Client: The target is a BlaI/MecI/CopY family transcriptional regulator from Bacillota.

Target sequence: MEHLSNGEWTLMNALWERQPATVAQLVHALAPETGWSKHTVMTMLSRLEQKGAVSCTQGERAREYSALLARDKAAARETDSFLSKVYGGSLGLMVNSMLRAHSLSDEEVEELRALLGSAEGGGGK

Starting minibinder: MFERLSELSKEELRDEARDYLKTMGFNSIEDFLNSKDLSDETKRRIIAVFKLFMAALKEKEEEEQ

Co-folded model of the target and the binder:
Amino acid sequence: MEHLSNGEWTLMNALWERQPATVAQLVHALAPETGWSKHTVMTMLSRLEQKGAVSCTQGERAREYSALLARDKAAARETDSFLSKVYGGSLGLMVNSMLRAHSLSDEEVEELRALLGSAEGGGGK
Amino acid sequence: MFERLSELSKEELRDEARDYLKTMGFNSIEDFLNSKDLSDETKRRIIAVFKLFMAALKEKEEEEQ
């Protein structure tokens, strides 16, 4: 399966939160973040169908879309792709060591929380 | 698209780490850690990416000393 574009990720995230969904429901759910038109959502759904990531069935009142690609599988593939692109050499050795790590410690979680929150407190969208 | 992390500034590294989490649909580290949609194996892989970002940031901080 080909990698998802940022727009396709946005649509898949919406489906994983609430599926099955009609086009109208997806347009409504995505409007605050994207402002996408019905045409844009339909175009994205067609691309995702061609990639095998979603299916479409006839619901009682309208066509309904569901994710065929599980969130876990998509996240794992995206992460493997990122790690593969980050390179060999010293970073490759560091990545290999980190892949053998277990869960994050409380200290590591605190460091990540500070990292992710301090730079974009009120400004991030 | 993906360059070596050493080529990014501190702010770019923070932005990339935040964007990485947001792309997968998580609004915070707690959202990610508490997710029931991800297997432990997938979480470990994502954690490895975060540890890579943290290592790169520590190198940048040392260069500024």
């Amino acid at each position: 399966m080909e990698h998802l574009s940022n727009g396709e990720w946005t649509l898949m995230n919406a489906l994983w939160e609430r599926q099955p969904a009609t086009v109208a429901q997806l347009v409504h759910a995505l409007a605050p973040e994207t402002g996408w038109s019905k045409h844009t959502v339909m175009t994205m759904l067609s691309r995702l169908e061609q990639k095998g990531a979603v299916s479409c069935t006839q619901g009682e009142r309208a066509r309904e879309y569901s994710a065929l690609l599980a969130r876990d599988k998509a996240a794992a593939r995206e992460t493997d792709s990122f790690l593969s692109k980050v390179y060999g050499g010293s970073l490759g050795l560091m990545v290999n060591s980190m892949l053998r790590a277990h869960s994050l410690s409380d200290e590591e979680v605190e460091e990540l929380r500070a990292l992710l929150g301090s730079a974009e407190g009120g400004g991030g969208k | 698209m993906f360059e070596r992390l050493s080529e990014l500034s501190k702010e770019e590294l923070r932005d990339e780490a935040r964007d990485y989490l947001k792309t997968m649909g998580f609004n915070s580290i707690e959202d990610f850690l508490n997710s029931k949609d991800l297997s432990d194996e997938t979480k470990r892989r994502i954690i490895a990416v975060f540890k890579l970002f943290m290592a790169a940031l520590k190198e940048k901080e040392e260069e500024e000393q």

Consultant: The structures and binding effects here are presumably reasonable guesses, but they are computed predictions, not measurements.

Client: What do the binder mutations Thr42→Ala and Ile46→Val do together?

Consultant: Predicted affinity falls sharply, so the starting design remains the template. Thr42 hydrogen-bonds to target Asp72 and rests against Ala75 and Ala76, while Ile46 only grazes the target. The variant cannot be placed reliably. Losing the threonine hydroxyl is a plausible cause, but the mutations aren't separated.

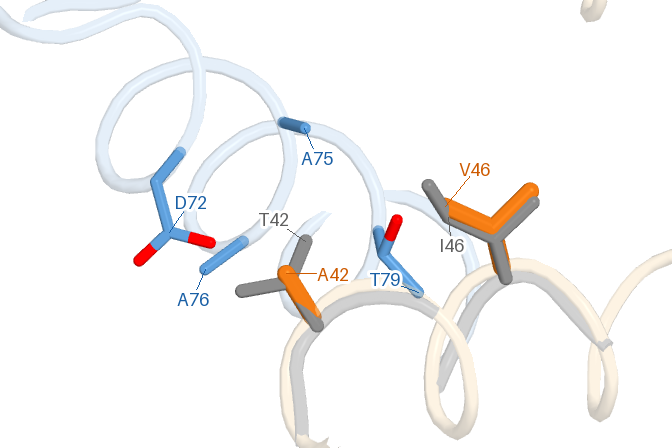
Thr42→Ala and Ile46→Val near target Asp72, Ala75, Ala76 and Thr79, with old side chains gray, new ones orange and target residues blue. Here and below, any dashes link polar atoms that lie close in one sampled model; the text counts only contacts that most of the models share.

Client: And Arg18→Gln, in the binder's first helix?

Consultant: Predicted affinity holds steady, and the template stays. Glutamine keeps arginine's packing against target Leu116, reaches Ala119 and hydrogen-bonds to the Leu115 backbone. A positive charge seems dispensable here.

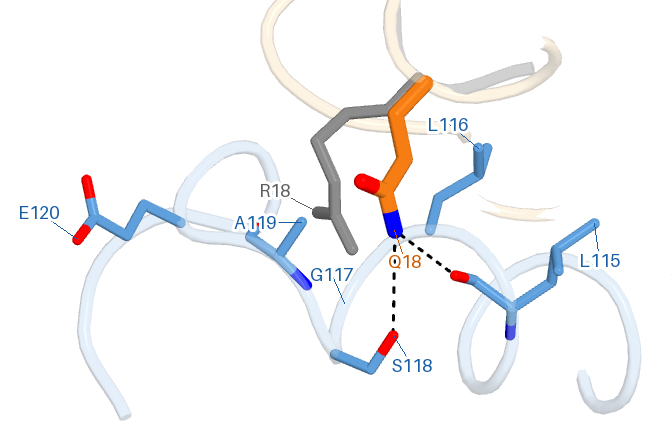
Arg18→Gln beside target Leu115, Leu116 and Ala119.

Client: What about Ile47→Val, in the third helix?

Consultant: It is an equally good predicted binder and isn't adopted. Both side chains lie against target Leu104, so isoleucine's extra carbon apparently adds little.

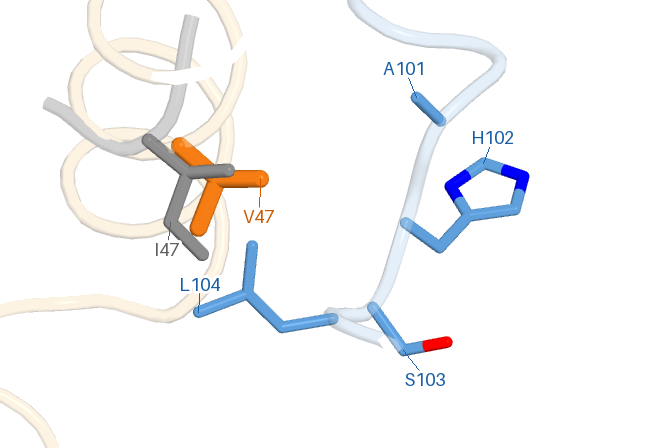
Ile47→Val beside target Leu104.

Client: Suppose Arg18→Tyr is paired with Thr42→Ile?

Consultant: The pair is predicted to diminish binding and is dropped. No dependable binding arrangement emerges. Isoleucine cannot reproduce threonine's hydrogen bond to target Asp72, but tyrosine might also fit badly where arginine meets target Leu116.

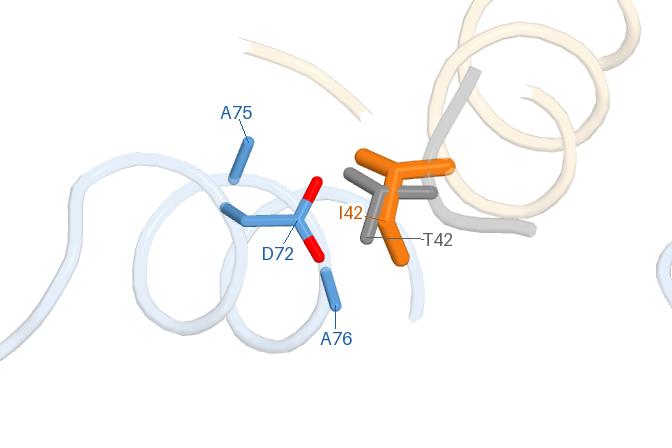
Thr42→Ile near target Asp72, Ala75 and Ala76.

Client: How does Glu30→Met, in the second helix, fare?

Consultant: Predicted affinity is about the same, so Glu30 stays. Its salt bridge to target Arg113 gives way to methionine packing against that arginine, which may compensate.

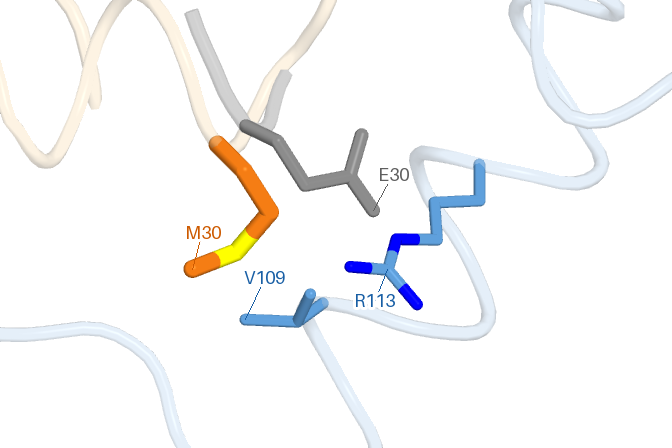
Glu30→Met near target Val109 and Arg113.

Client: And Arg45→Lys, in the third helix?

Consultant: Predicted affinity rises, and this variant becomes the template. Lysine preserves arginine's salt bridge to target Asp80 and its contact with Thr79, and also packs against Asp80. Its slimmer tip may settle more closely beside the acid.

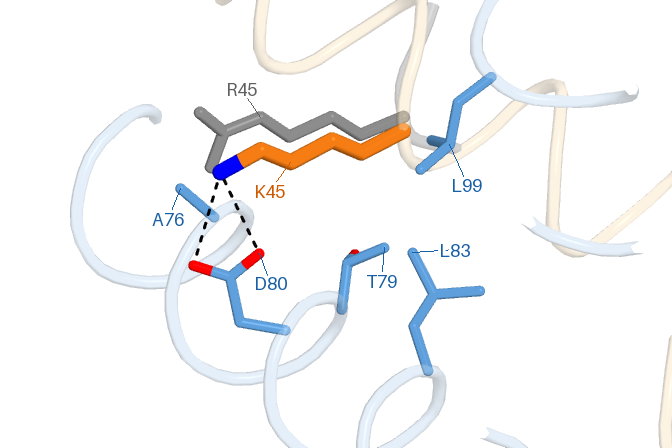
Arg45→Lys near target Thr79 and Asp80.

Client: What happens with Ile29→Ser, in the second helix?

Consultant: It is a poorer predicted binder, so Ile29 stays. Isoleucine touches target Leu112 and Arg113, whereas serine reaches only Leu112, and several other contacts rearrange. A small polar side chain probably covers this largely hydrophobic patch less well.

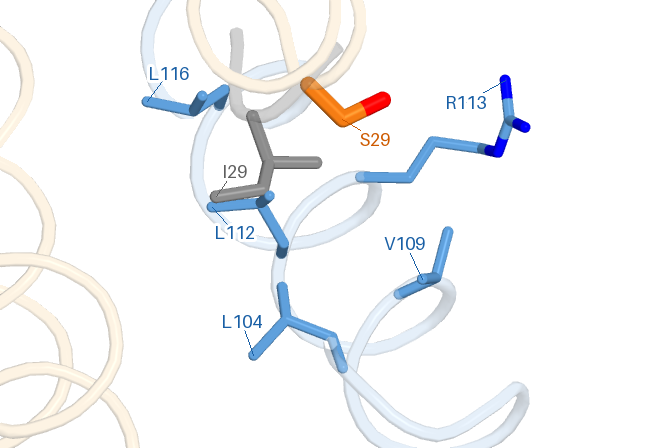
Ile29→Ser near target Leu112, Arg113 and Leu116.

Client: What about Arg18→Ile with Val49→Ile?

Consultant: Predicted affinity decreases, and neither is kept. Ile18 touches target Leu115 and Ala119, but loses the template arginine's Leu116 packing and hydrogen bond to the Leu115 backbone. Ile49 retains valine's contacts with target Phe82 and Leu83 and adds Thr79, while binder Met54 leaves target Glu108 and Leu112. Either mutation could be responsible.

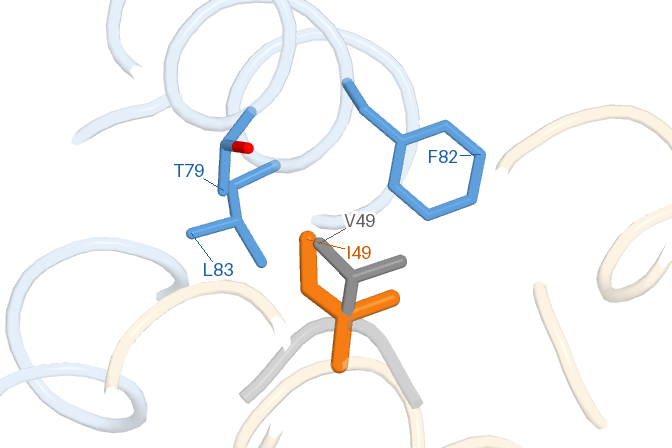
Val49→Ile near target Thr79, Phe82 and Leu83.

Client: And Arg44→Leu, in the third helix?

Consultant: Predicted affinity is essentially unchanged, as is the template. Arginine lies against target Leu99 and hydrogen-bonds to its backbone, while leucine finds no lasting partner. Binder Ile29 and Phe50 gain contact with target Leu116, perhaps offsetting the loss.

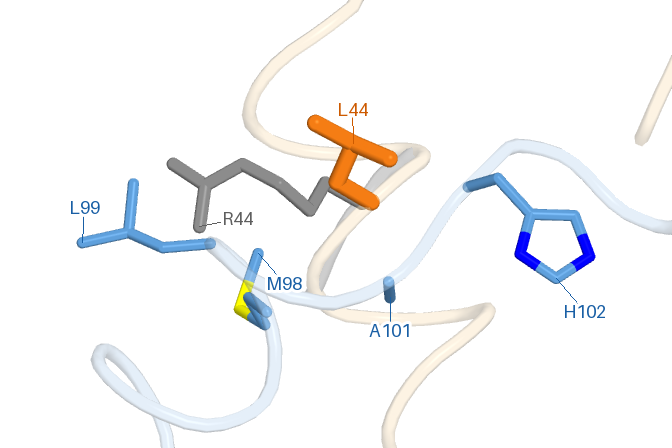
Arg44→Leu near target Met98, Leu99 and His102.

Client: How do Ile29→Leu and Thr42→Lys do together?

Consultant: This is a much poorer predicted binder and is discarded. Its position on the target is uncertain. Leucine reshapes the side chain facing target Leu112 and Arg113, and lysine may be too long for threonine's place by target Asp72, despite its complementary charge. Every variant so far lacking Thr42 loses a reliable placement, though each carries a second mutation.

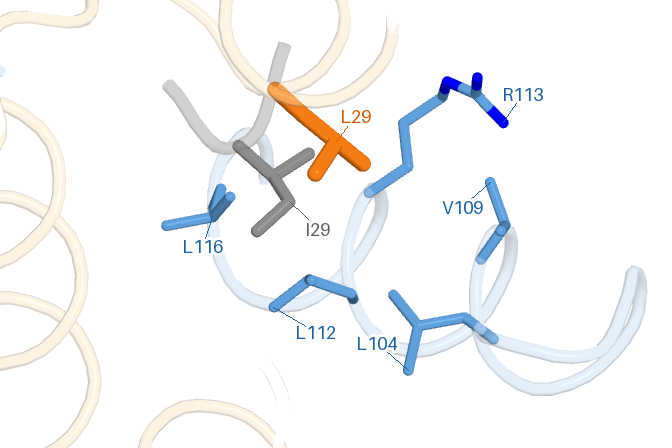
Ile29→Leu near target Leu112 and Arg113.

Client: What about Met1→Ser, at the binder's N-terminus?

Consultant: It is predicted to boost binding and joins Lys45 in the template. Methionine packs against target Lys85, which serine hardly reaches. Elsewhere, target Leu99 trades binder Ala48 for Lys45, and binder Lys51 leaves target Leu104. These contacts don't clearly explain the gain.

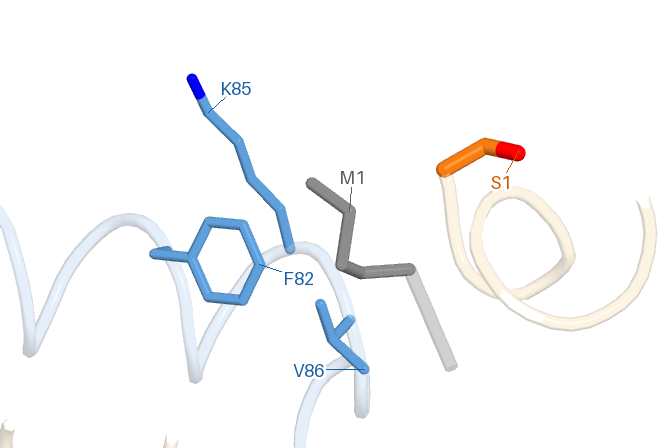
Met1→Ser near target Phe82, Lys85 and Val86.

Client: And Met54→Lys, in the third helix?

Consultant: Predicted affinity stays level, so the template keeps methionine. Lysine exchanges packing on target Leu112 for packing and a salt bridge with Glu111, while binder Leu57 loses target Leu115. The charge pairing seems to balance the lost hydrophobic contact.

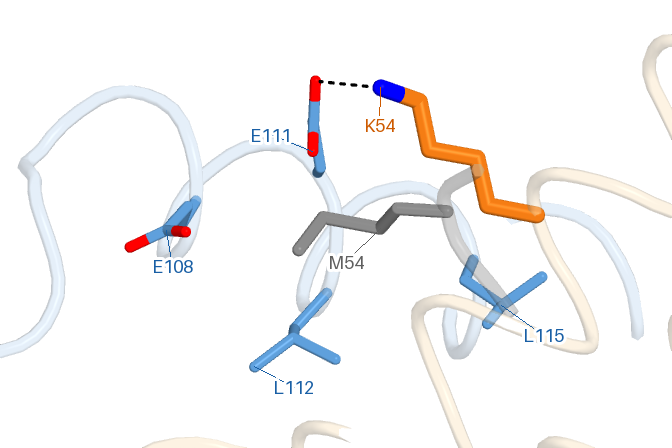
Met54→Lys near target Glu111, Leu112 and Leu115.

Client: What does Ile29→Arg do?

Consultant: Predicted affinity falls, and Ile29 is retained. Arginine gives up the contacts with target Leu112 and Arg113 without finding a stable replacement. The binder shifts, shedding packing against target Thr79 and Leu116 too. Repulsion from Arg113 may contribute, but the serine result suggests that losing hydrophobic packing is costly in itself.

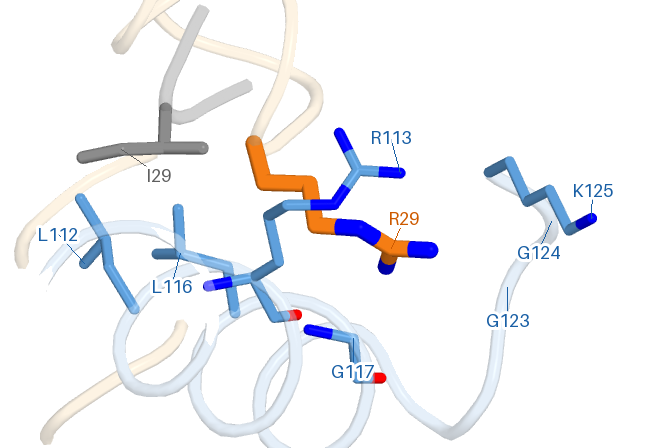
Ile29→Arg near target Leu112, Arg113 and Leu116.

Client: And Ile47→Thr?

Consultant: It is a comparable predicted binder and isn't carried forward. Threonine, like isoleucine and valine, rests against target Leu104. A branched shape appears sufficient, even with a hydroxyl.

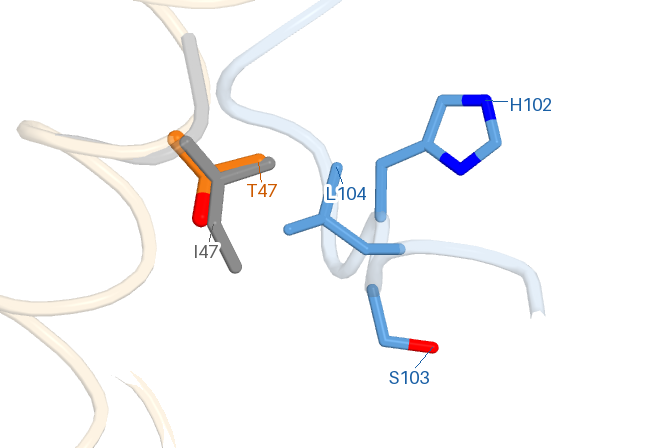
Ile47→Thr beside target His102, Ser103 and Leu104.

Client: What about Thr23→Lys, in the first helix, together with Met54→Lys?

Consultant: Predicted affinity increases, and both enter the template. Lys23 keeps threonine's packing on target Trp9 and its backbone hydrogen bond to Asn13, adding packing and a salt bridge with Glu78. Lys54 again trades target Leu112 for Glu111, and binder Lys22 now pairs with target Glu33. Since Met54→Lys alone is neutral, the gain probably comes from Lys23, by itself or in combination.

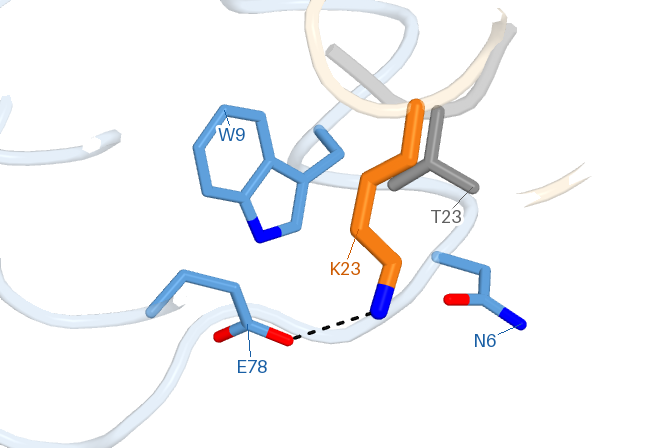
Thr23→Lys near target Asn6, Trp9 and Glu78.

Client: How does Glu30→Tyr fare?

Consultant: Predicted affinity shows no real change, so glutamate remains. Tyrosine replaces the salt bridge to target Arg113 with packing against Val109 and Arg113 and a hydrogen bond to Glu110. As with methionine, covering the arginine seems about as useful as pairing with its charge.

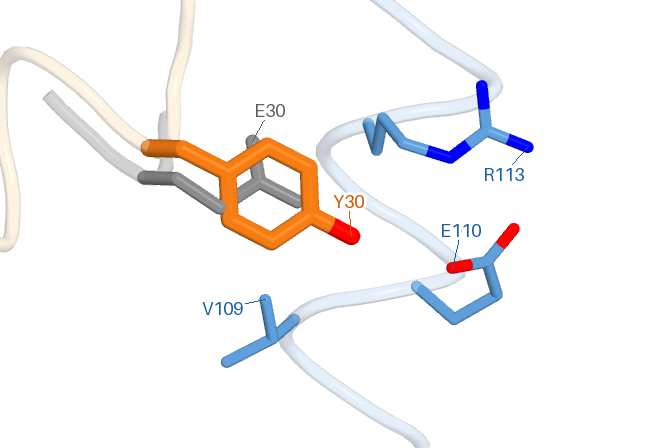
Glu30→Tyr near target Val109, Glu110 and Arg113.

Client: And Lys23→Phe?

Consultant: It is neither a better nor a poorer predicted binder, and the template keeps lysine. Phenylalanine loses the salt bridge to target Glu78 but still packs against it and Trp9, keeps the backbone hydrogen bond to Asn13 and adds Asn6. Reaching Glu78, which threonine doesn't do, may matter more than charge.

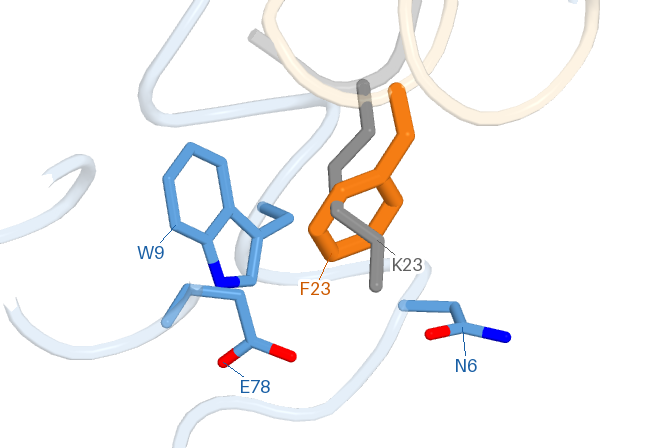
Lys23→Phe near target Asn6, Trp9 and Glu78.

Client: Which design comes out best overall?

Consultant: The template carrying Met1→Ser, Thr23→Lys, Arg45→Lys and Met54→Lys. It is a far better predicted binder than the start, with a confidently modelled interface.

Final sequence: SFERLSELSKEELRDEARDYLKKMGFNSIEDFLNSKDLSDETKRKIIAVFKLFKAALKEKEEEEQ

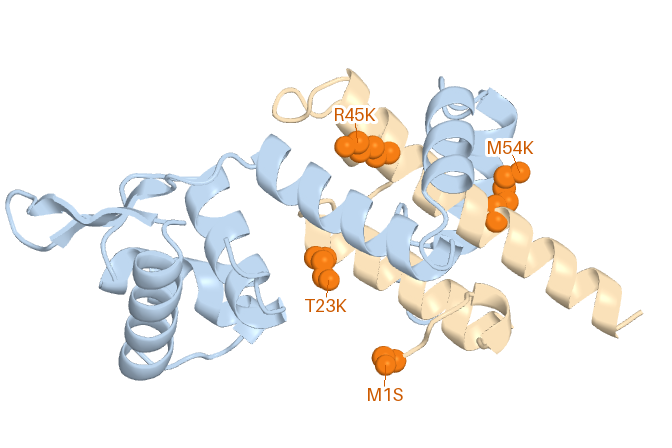
The whole final complex, with the target pale blue, the binder pale orange and side chains that differ from the start as orange spheres.

Client: So what does this target want from a binder?

Consultant: The predictions favor hydrophobic packing supported by well-placed polar groups. Binder Ile29 and Phe50 cover target Leu112 and Leu116, while binder Val49 meets target Phe82 and Leu83, and binder Phe53 also meets Phe82. Among polar contacts, they favor lysine at binder position 45 for target Asp80, and probably threonine at 42 for target Asp72. Position 23 seems to suit a larger side chain, lysine or phenylalanine, spanning target Trp9 and Glu78, and serine is preferred over methionine at position 1.

There is more latitude at binder position 30, which accepts glutamate, methionine or tyrosine, and at 47, which accepts isoleucine, valine or threonine. Gln18, Leu44 and Lys54 are also tolerated. The predictions argue against small polar or positively charged side chains at 29. Less certainly, because these mutations come in pairs, they discourage replacing Thr42, putting tyrosine or isoleucine at 18, or enlarging Val49.